The target is a SnoaL-like domain-containing protein, and the sequence used here may be only one domain of it. The binder is a nanobody of 125 residues, whose loops CDR2 and CDR3 face the target. Every structure described below, and every change in binding, is a computational model's prediction and not an observation.

Target sequence: MCQATHDLSAIFDEHVADEFVAKDVAATMATMVAEPNVNHVPTMMGGVGGAALTEFYTNYFIGHWPEDTTISPVCRTVGADRVVDEMIMSFTHDIPMPAFLPNVAPTGRPVMLPVVVVMGIEGGKVAYERIYWDQASLLAQIGLLDDTELPITGAVQARKVLDQDLPANTLLSKPHTADE

Starting nanobody sequence: DVQLVESGGGLVQPGGSLRLSCAASGRTSGFEAPGWFRQAPGKAREFVVAIDGFGRIDDAVSLEGRFTISRDNAKNTVYLQINSLRPEDTAVYYCASSDAWIILNLAGENRYDYWGQGTLVTVSS

Predicted structure:
Amino acid sequence: MCQATHDLSAIFDEHVADEFVAKDVAATMATMVAEPNVNHVPTMMGGVGGAALTEFYTNYFIGHWPEDTTISPVCRTVGADRVVDEMIMSFTHDIPMPAFLPNVAPTGRPVMLPVVVVMGIEGGKVAYERIYWDQASLLAQIGLLDDTELPITGAVQARKVLDQDLPANTLLSKPHTADE
Amino acid sequence: DVQLVESGGGLVQPGGSLRLSCAASGRTSGFEAPGWFRQAPGKAREFVVAIDGFGRIDDAVSLEGRFTISRDNAKNTVYLQINSLRPEDTAVYYCASSDAWIILNLAGENRYDYWGQGTLVTVSS
């Protein structure tokens, strides 16, 4: 049976709401196919298949986001069988966050981060997700990566997504050493 | 940027009802997750009820379901229906909203970017 008329945006929204608002592992899995594939691209956290993803959501994702977390929309593109959603995530890193920062103790630092989610949908159910962000920026923002001589931006990259008129090419004038 | 104007406050008898309105103007993306807070004289501002960008509602358990939020997207307006009013409900009621469409803790007032000036509800004792 061909299901060309599913509202992919609504399916995306329900999946995300089950993860972040309801915090309900069973409800989250119910939005997905029997053998889904989830990958947090910079950390390779996630899983393949219903059992692996149930374990992932239970132990490493749902309930593992700082209480002050917000998700703000940027742009959503809906295709024939997938959704690409651009968003800004903001939080204070005050708890362990295994999906984004596996094995990293809380630093107390504020984070503002552009995130892109690619979600494939089959038969009205989530079949796969790939989640992308700039891990170098995240690590620099929490103080774990010394960006002194590296071409890395921090939270300003998220602000630049929201305000295209912020200065471009600022890394070209970055000091190379402390003697500059 | 986003401006919020509350209306509908006034003096009511115990057991009565009121409907408050909050009209938003300006950038519509700043009204994705509106909510209601209140502040009684001499007390901290407290959460009443909110709705997120997905239509999920969270309300203060202590208010026993007497406070209902609804919205009219065509008018960029949210409403607070207050039933079975009690003297302890006397407060200034504030509308708040956020640029975010998901706020993990809807009761967290520091998650809201825009605030109205408030409308006073007085319940006679």

Residues are numbered sequentially along each chain shown, so the nanobody numbers do not follow an antibody scheme.

The site on the target has three parts. Helical residues D13, V16, A17, F20 and V21 form a largely nonpolar face with one acid at its edge. The strand residues T70, I71, S72, P73 and R76 offer an exposed backbone and one positive charge. The loop residues K23, W65, P66, E67, D68 and T69 add an acidic corner at E67 and D68.

In the starting design, CDR2 reaches the helices: the binder's F54 rests on D13 and A17, and its R56 on V21. CDR3 runs beside the strand and loop. There the backbones of W101 and I102 hydrogen-bond to the backbone of I71, and that of L104 to the backbone of T69. The side chain of W101 covers I71, S72 and P73, L104 sits against F20 and T69, and A100 touches T70. Towards the acidic corner, N105 hydrogen-bonds to E67 and R111 forms a salt bridge with D68.

## Step 1: F54->Y

Judged against the starting design, the F54->Y variant's predicted hold on the target is looser. F54 lies in CDR2, where its aromatic ring contacts D13 and A17 on the target's helices. Tyrosine keeps the ring and adds a polar hydroxyl group. The model does not place the mutant reliably enough for its contacts to be read, so they cannot explain the loss. The starting design remains the current lead.

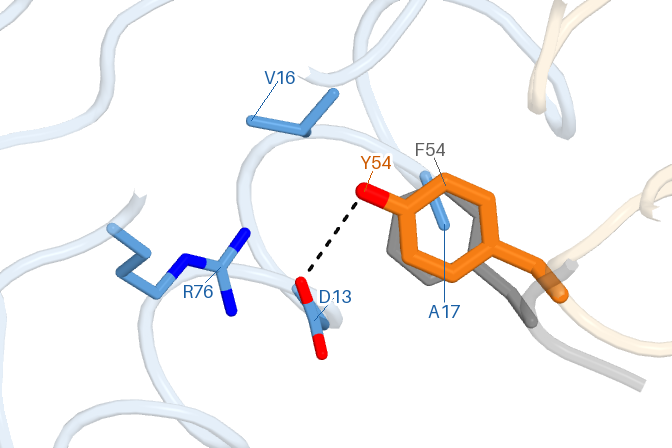
F54->Y near target residues D13, V16, A17 and R76, with the old side chain in gray, the new one in orange and the target's residues in blue. Only one of the repeated predictions is pictured each time, with dashes for its possible hydrogen bonds; the text counts only contacts that most of the models share.

## Step 2: R56->L/L104->E

In terms of binding the target, R56->L/L104->E presumably makes the binder inferior to the current lead. In that lead, R56 in CDR2 lies against V21, while L104 in CDR3 contacts F20 and T69 and pairs with T69 through its backbone. The first mutation removes a positive charge; the second puts a negative charge where a nonpolar side chain was. No dependable placement of the variant is available. A likely reason is that glutamate suits neither the nonpolar F20 nor the nearby acid E67, but the pair does not show how much each mutation contributes. The lead is unchanged.

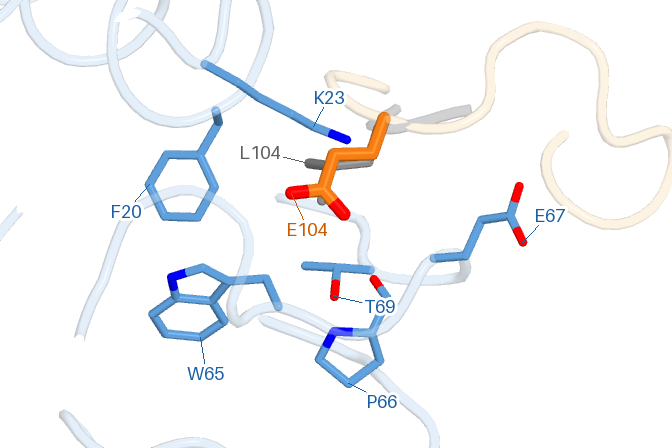
L104->E, laid onto the earlier design's pose, near target residues F20, K23, W65, P66, E67 and T69.

## Step 3: F54->H/W101->H

For binding to the target, F54->H/W101->H is predicted to be harmful. Both mutations replace a large aromatic side chain with a smaller, more polar one. F54 covers D13 and A17, and W101 spreads over I71, S72 and P73 while its backbone pairs with I71. The new contacts are too uncertain to compare with these. Lost nonpolar surface is a plausible cause, though the two positions cannot be separated here. The starting design is kept.

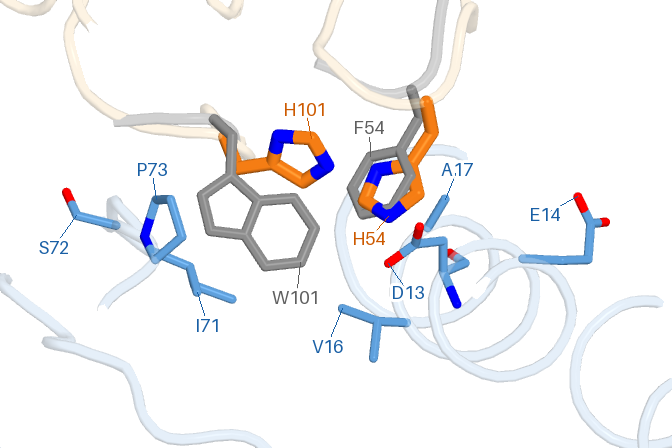
F54->H and W101->H near target residues D13, E14, V16, A17, I71, S72 and P73.

## Step 4: R56->K/A100->P

In our computational screen, R56->K/A100->P is predicted to weaken binding. Lysine keeps the positive charge of R56, which rests on V21, but has a different shape. A100 sits in CDR3 against T70, just before the residues whose backbones pair with I71. Proline is more rigid than alanine and may disturb the loop there, although the variant's own contacts are not resolved with any assurance. The loss belongs to the pair, not to either mutation alone. The lead stays in place.

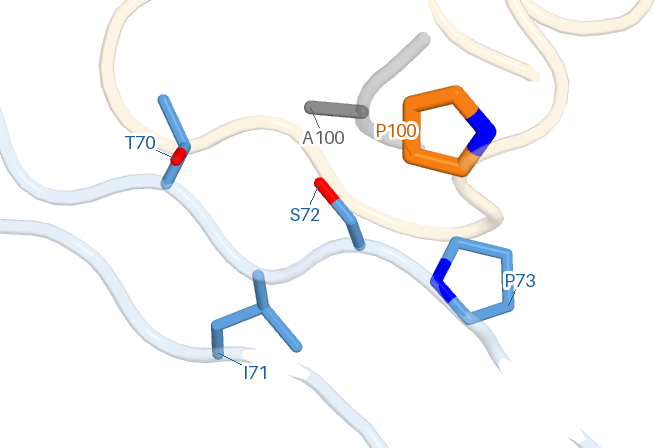
A100->P near target residues T70, I71, S72 and P73.

## Step 5: W101->E/L104->I

The comment attached to W101->E/L104->I is that, by prediction, it seems to hurt binding. W101 is the broad aromatic residue over I71, S72 and P73; glutamate is smaller and negatively charged. L104, against F20 and T69, becomes isoleucine, which is equally nonpolar but branches closer to the backbone. With no trustworthy pose for the variant, the old contacts are the only guide. Losing the tryptophan's nonpolar surface may well matter, but the share of each mutation is unknown. The starting design is still the current lead.

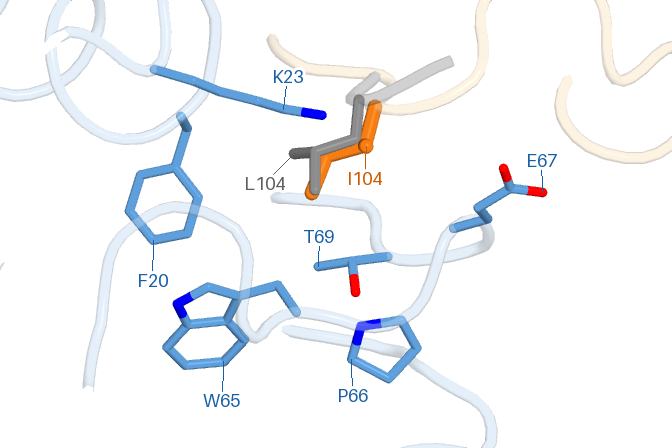
L104->I near target residues F20, K23, W65, P66, E67 and T69.

## Step 6: I102->M/R111->K

Judged against the current lead, the I102->M/R111->K variant's hold on the target is expected to be looser. I102 lies against I71 and pairs with it through the backbone. Methionine is also nonpolar, but longer and more flexible. R111 makes a salt bridge with D68, and lysine has the charge to do the same. Both mutations are therefore conservative, and since the model gives no clear view of the new contacts, the result has no explanation in them. The lead is retained.

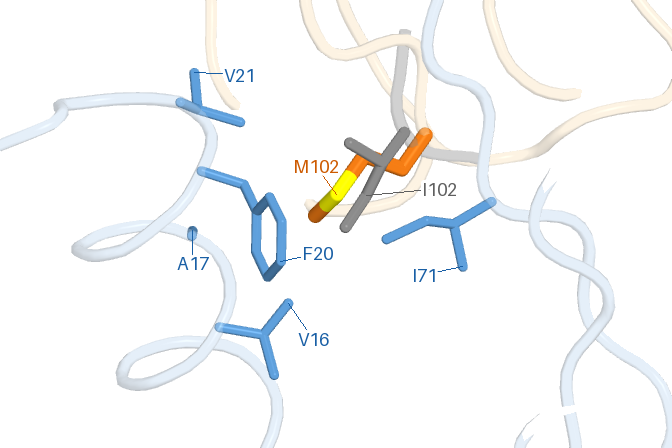
I102->M near target residues V16, A17, F20, V21 and I71.

## Step 7: D99->M

In terms of binding the target, D99->M presumably makes the binder superior to the current lead. D99 stands near the start of CDR3 and only grazes S72 and P73. The methionine that replaces it touches the same two residues just as lightly, and also L162. Elsewhere, the binder's W101 now contacts D13 as well. The gain may come from exchanging a charged side chain for a nonpolar one beside P73 and L162, though these contacts are slight. The D99->M design becomes the current lead, and M99 is carried forward.

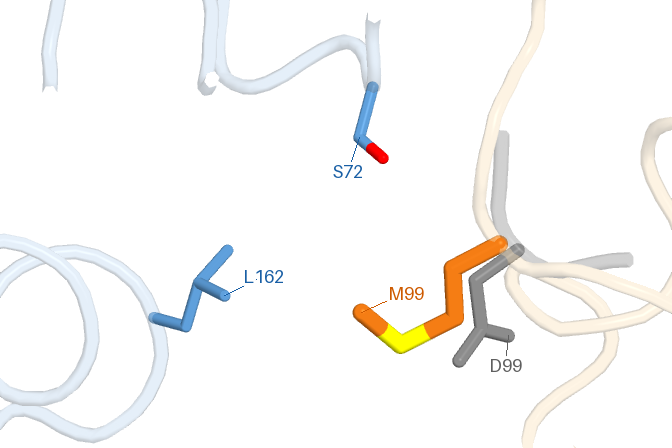
D99->M near target residues S72 and L162.

## Step 8: W101->R/R111->L

For binding to the target, W101->R/R111->L is predicted to be beneficial, and by a large margin. Before the change, W101 contacts D13 and P73, and R111 lies against D68. Afterwards, R101 forms a salt bridge with D13 and keeps the backbone pairing with I71, although it also sits close to R76, which has the same charge. L111 still contacts D68 and adds T70. The new attraction between R101 and D13 is a reasonable explanation, but the mutations arrive together and the credit cannot be divided. Both enter the new lead.

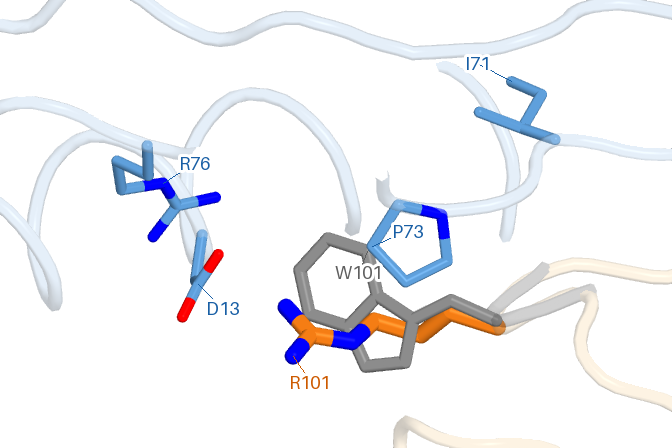
W101->R near target residues D13, I71, P73 and R76.

## Step 9: L104->V

In our computational screen, L104->V is predicted to weaken binding. This is the first change made at L104 alone. Valine keeps the backbone hydrogen bond to T69 and the side-chain contact with it, but no longer reaches F20. Valine is one carbon shorter than leucine, so the likely cause is less nonpolar contact with the helix. The lead keeps L104.

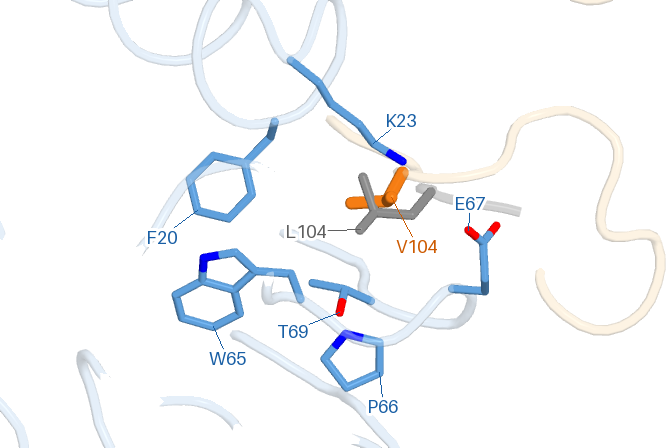
L104->V near target residues F20, K23, W65, P66, E67 and T69.

## Step 10: L104->I

The comment attached to L104->I, now tested by itself, is that it seems to hurt binding, again by prediction. Isoleucine has as many carbons as leucine but a different shape. It behaves as valine does: the backbone pairing and the contact with T69 survive, while F20 is lost. Shape, and not only size, therefore appears to matter at this position. The current lead does not change.

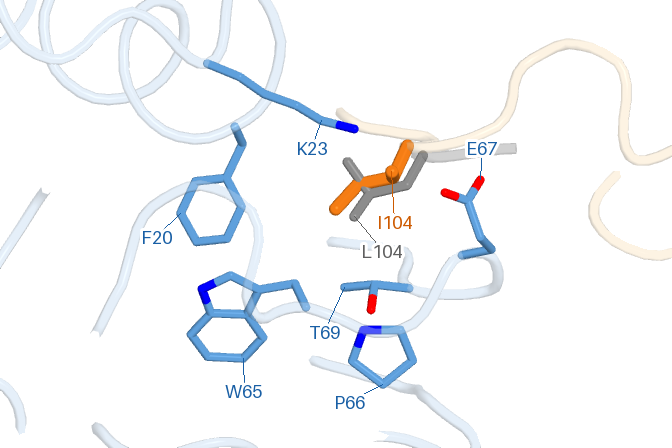
L104->I near target residues F20, K23, W65, P66, E67 and T69.

## Step 11: I102->L/L104->I

Judged against the current lead, the I102->L/L104->I variant's predicted hold on the target is looser. I102 now contacts F20, V21 and I71, and leucine keeps all three along with the backbone bond to I71. At position 104, isoleucine once more gives up F20 and keeps T69. The visible loss is thus at 104, in line with the single mutation, but a contribution from I102->L cannot be excluded. Neither mutation is carried forward.

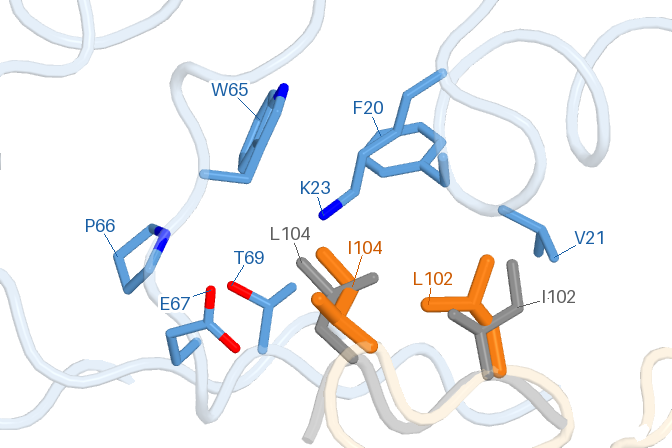
I102->L and L104->I near target residues F20, V21, K23, W65, P66, E67 and T69.

## Step 12: F54->Y/G108->L

In terms of binding the target, F54->Y/G108->L presumably makes the binder superior to the current lead. Y54 keeps the contacts of F54 with D13 and A17 and adds a hydrogen bond to D13. G108, in CDR3, has no lasting contact with the target, whereas L108 lies against E67 and D68. Each mutation adds a contact, which may account for the gain, but the split between them is open. F54->Y alone was predicted to be worse in the starting design, so its value may depend on the surrounding sequence. The lead now carries both Y54 and L108.

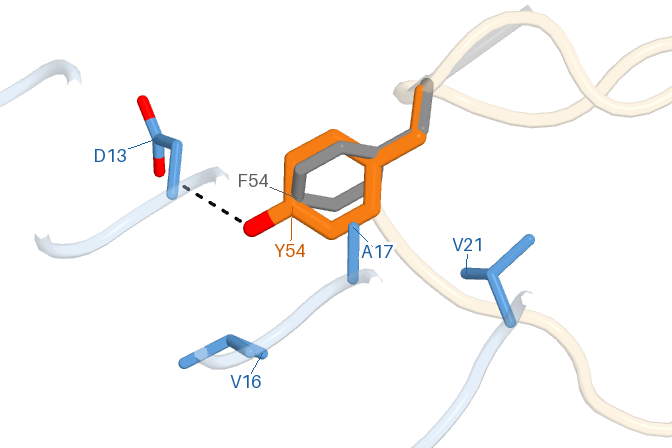
F54->Y near target residues D13, V16, A17 and V21.

## Step 13: R56->L/R101->L

For binding to the target, R56->L/R101->L is predicted to be harmful. L56 still rests on V21. L101 still contacts P73 and pairs with I71 through its backbone, and the closeness of two positive charges, R101 and R76, is gone. The listed contacts therefore do not explain the loss. What the variant does give up is two positive charges, and the salt bridge to D13 seen earlier is not present in this lead to account for it. Both arginines stay.

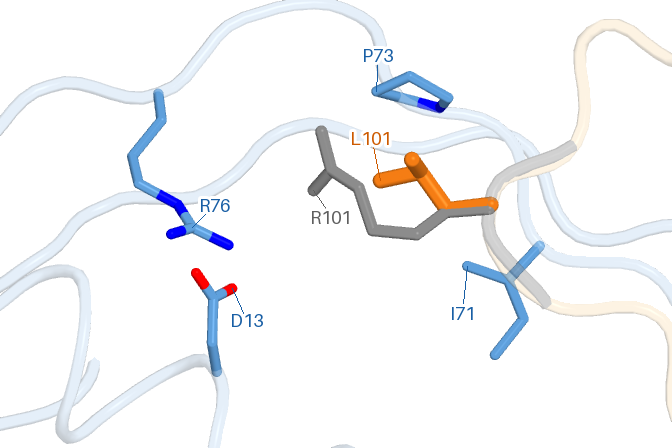
R101->L near target residues D13, I71, P73 and R76.

## Step 14: L104->I

In our computational screen, L104->I is this time predicted to leave binding about unchanged. In the current lead, L104 touches F20, W65 and T69. Isoleucine loses the first two, gains contact with E67 and keeps T69, including the backbone bond. The new contact may offset the lost ones. The same mutation was predicted to be harmful before Y54 and L108 were present, so its cost seems to depend on context. With no gain, the lead retains L104.

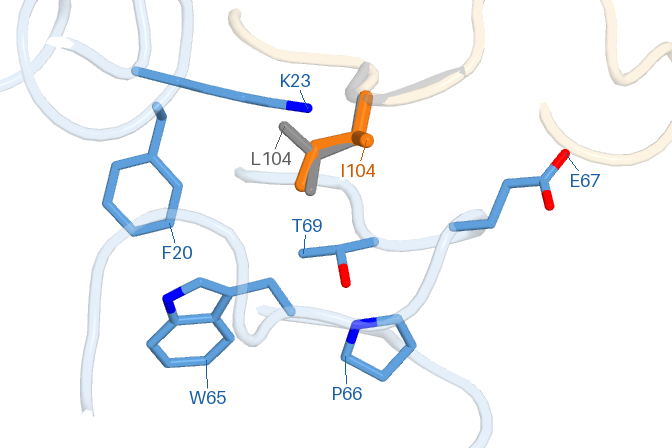
L104->I near target residues F20, K23, W65, P66, E67 and T69.

## Step 15: D52->S

The comment attached to D52->S is that it seems not to matter much for predicted binding. D52, in CDR2, lies at the edge of the interface and has only a passing contact with V21. Serine is smaller and uncharged, and makes no lasting contact. The binder's I103 also loses its contact with T70. So little rests on D52 that a near-neutral result is unsurprising. The current lead stands.

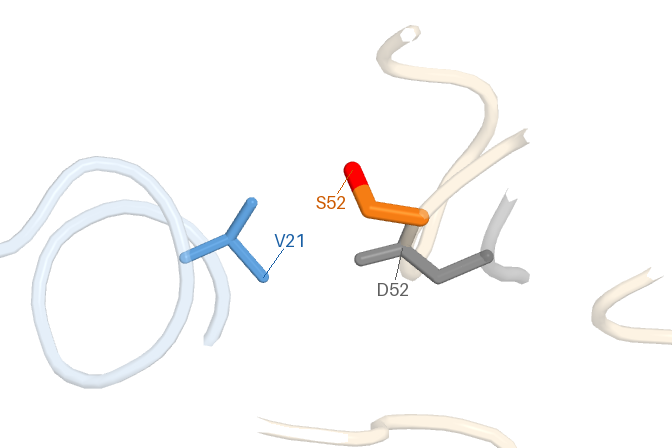
D52->S near target residue V21.

## Step 16: L108->V

Judged against the current lead, the L108->V variant's hold on the target is predicted to be looser. L108 lies against E67 and D68, and the shorter valine has no lasting contact with either. Lost reach is the probable reason. Since this mutation stands alone, it also supports L108 as a useful part of the lead, which is kept.

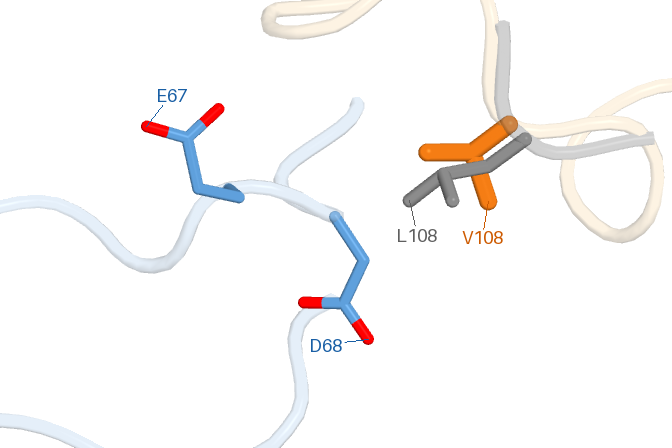
L108->V near target residues E67 and D68.

## The resulting design

The best design overall is the lead set at step 12. It differs from the starting nanobody by F54->Y, D99->M, W101->R, G108->L and R111->L, and is predicted to bind far better. Its modelled interface is well defined, but whether it binds in reality is unknown.

Final nanobody sequence: DVQLVESGGGLVQPGGSLRLSCAASGRTSGFEAPGWFRQAPGKAREFVVAIDGYGRIDDAVSLEGRFTISRDNAKNTVYLQINSLRPEDTAVYYCASSMARIILNLALENLYDYWGQGTLVTVSS

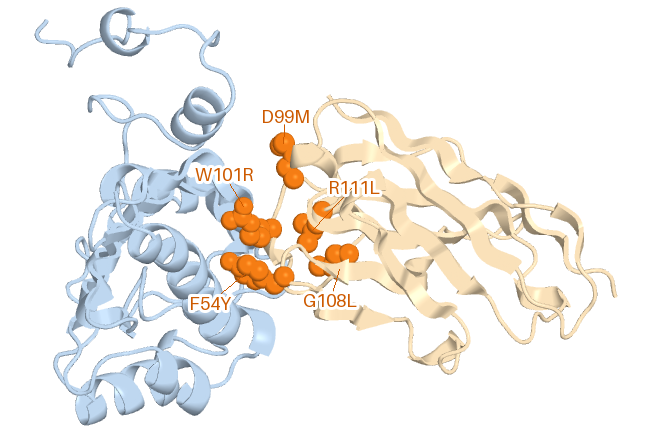
The whole final complex, with the target in pale blue, the binder in pale orange and the side chains that differ from the start as orange spheres.

## What this target wants from a binder

The predictions favor a CDR3 that lies along the target's strand and loop, with its backbone paired to I71 and T69, and a CDR2 that reaches the helices.

Position 104 is the best tested. It calls for a nonpolar side chain, and leucine is the safest choice: valine is predicted to be worse, and isoleucine ranges from worse to about equal. Glutamate there was tried only alongside R56->L, and that pair did poorly. Position 108 favors leucine, which covers E67 and D68, over the shorter valine. At position 99, methionine is preferred to aspartate.

Position 101 appears to suit arginine, near D13, but the evidence is shared: arginine arrived with R111->L, and the histidine, glutamate and leucine variants each came with another mutation. Leucine at 111 rests on that same favorable pair. At position 54 an aromatic ring on D13 and A17 is a sound choice, with tyrosine useful beside L108 but not in the starting design.

R56, A100 and I102 are best left alone, since every variant that changed them is predicted to be worse, though never in isolation. D52 tolerates serine and is a poor place to look for gains. The main things to avoid are shortening the nonpolar side chains that reach F20, E67 and D68, and assuming that a mutation keeps its effect when the residues around it change.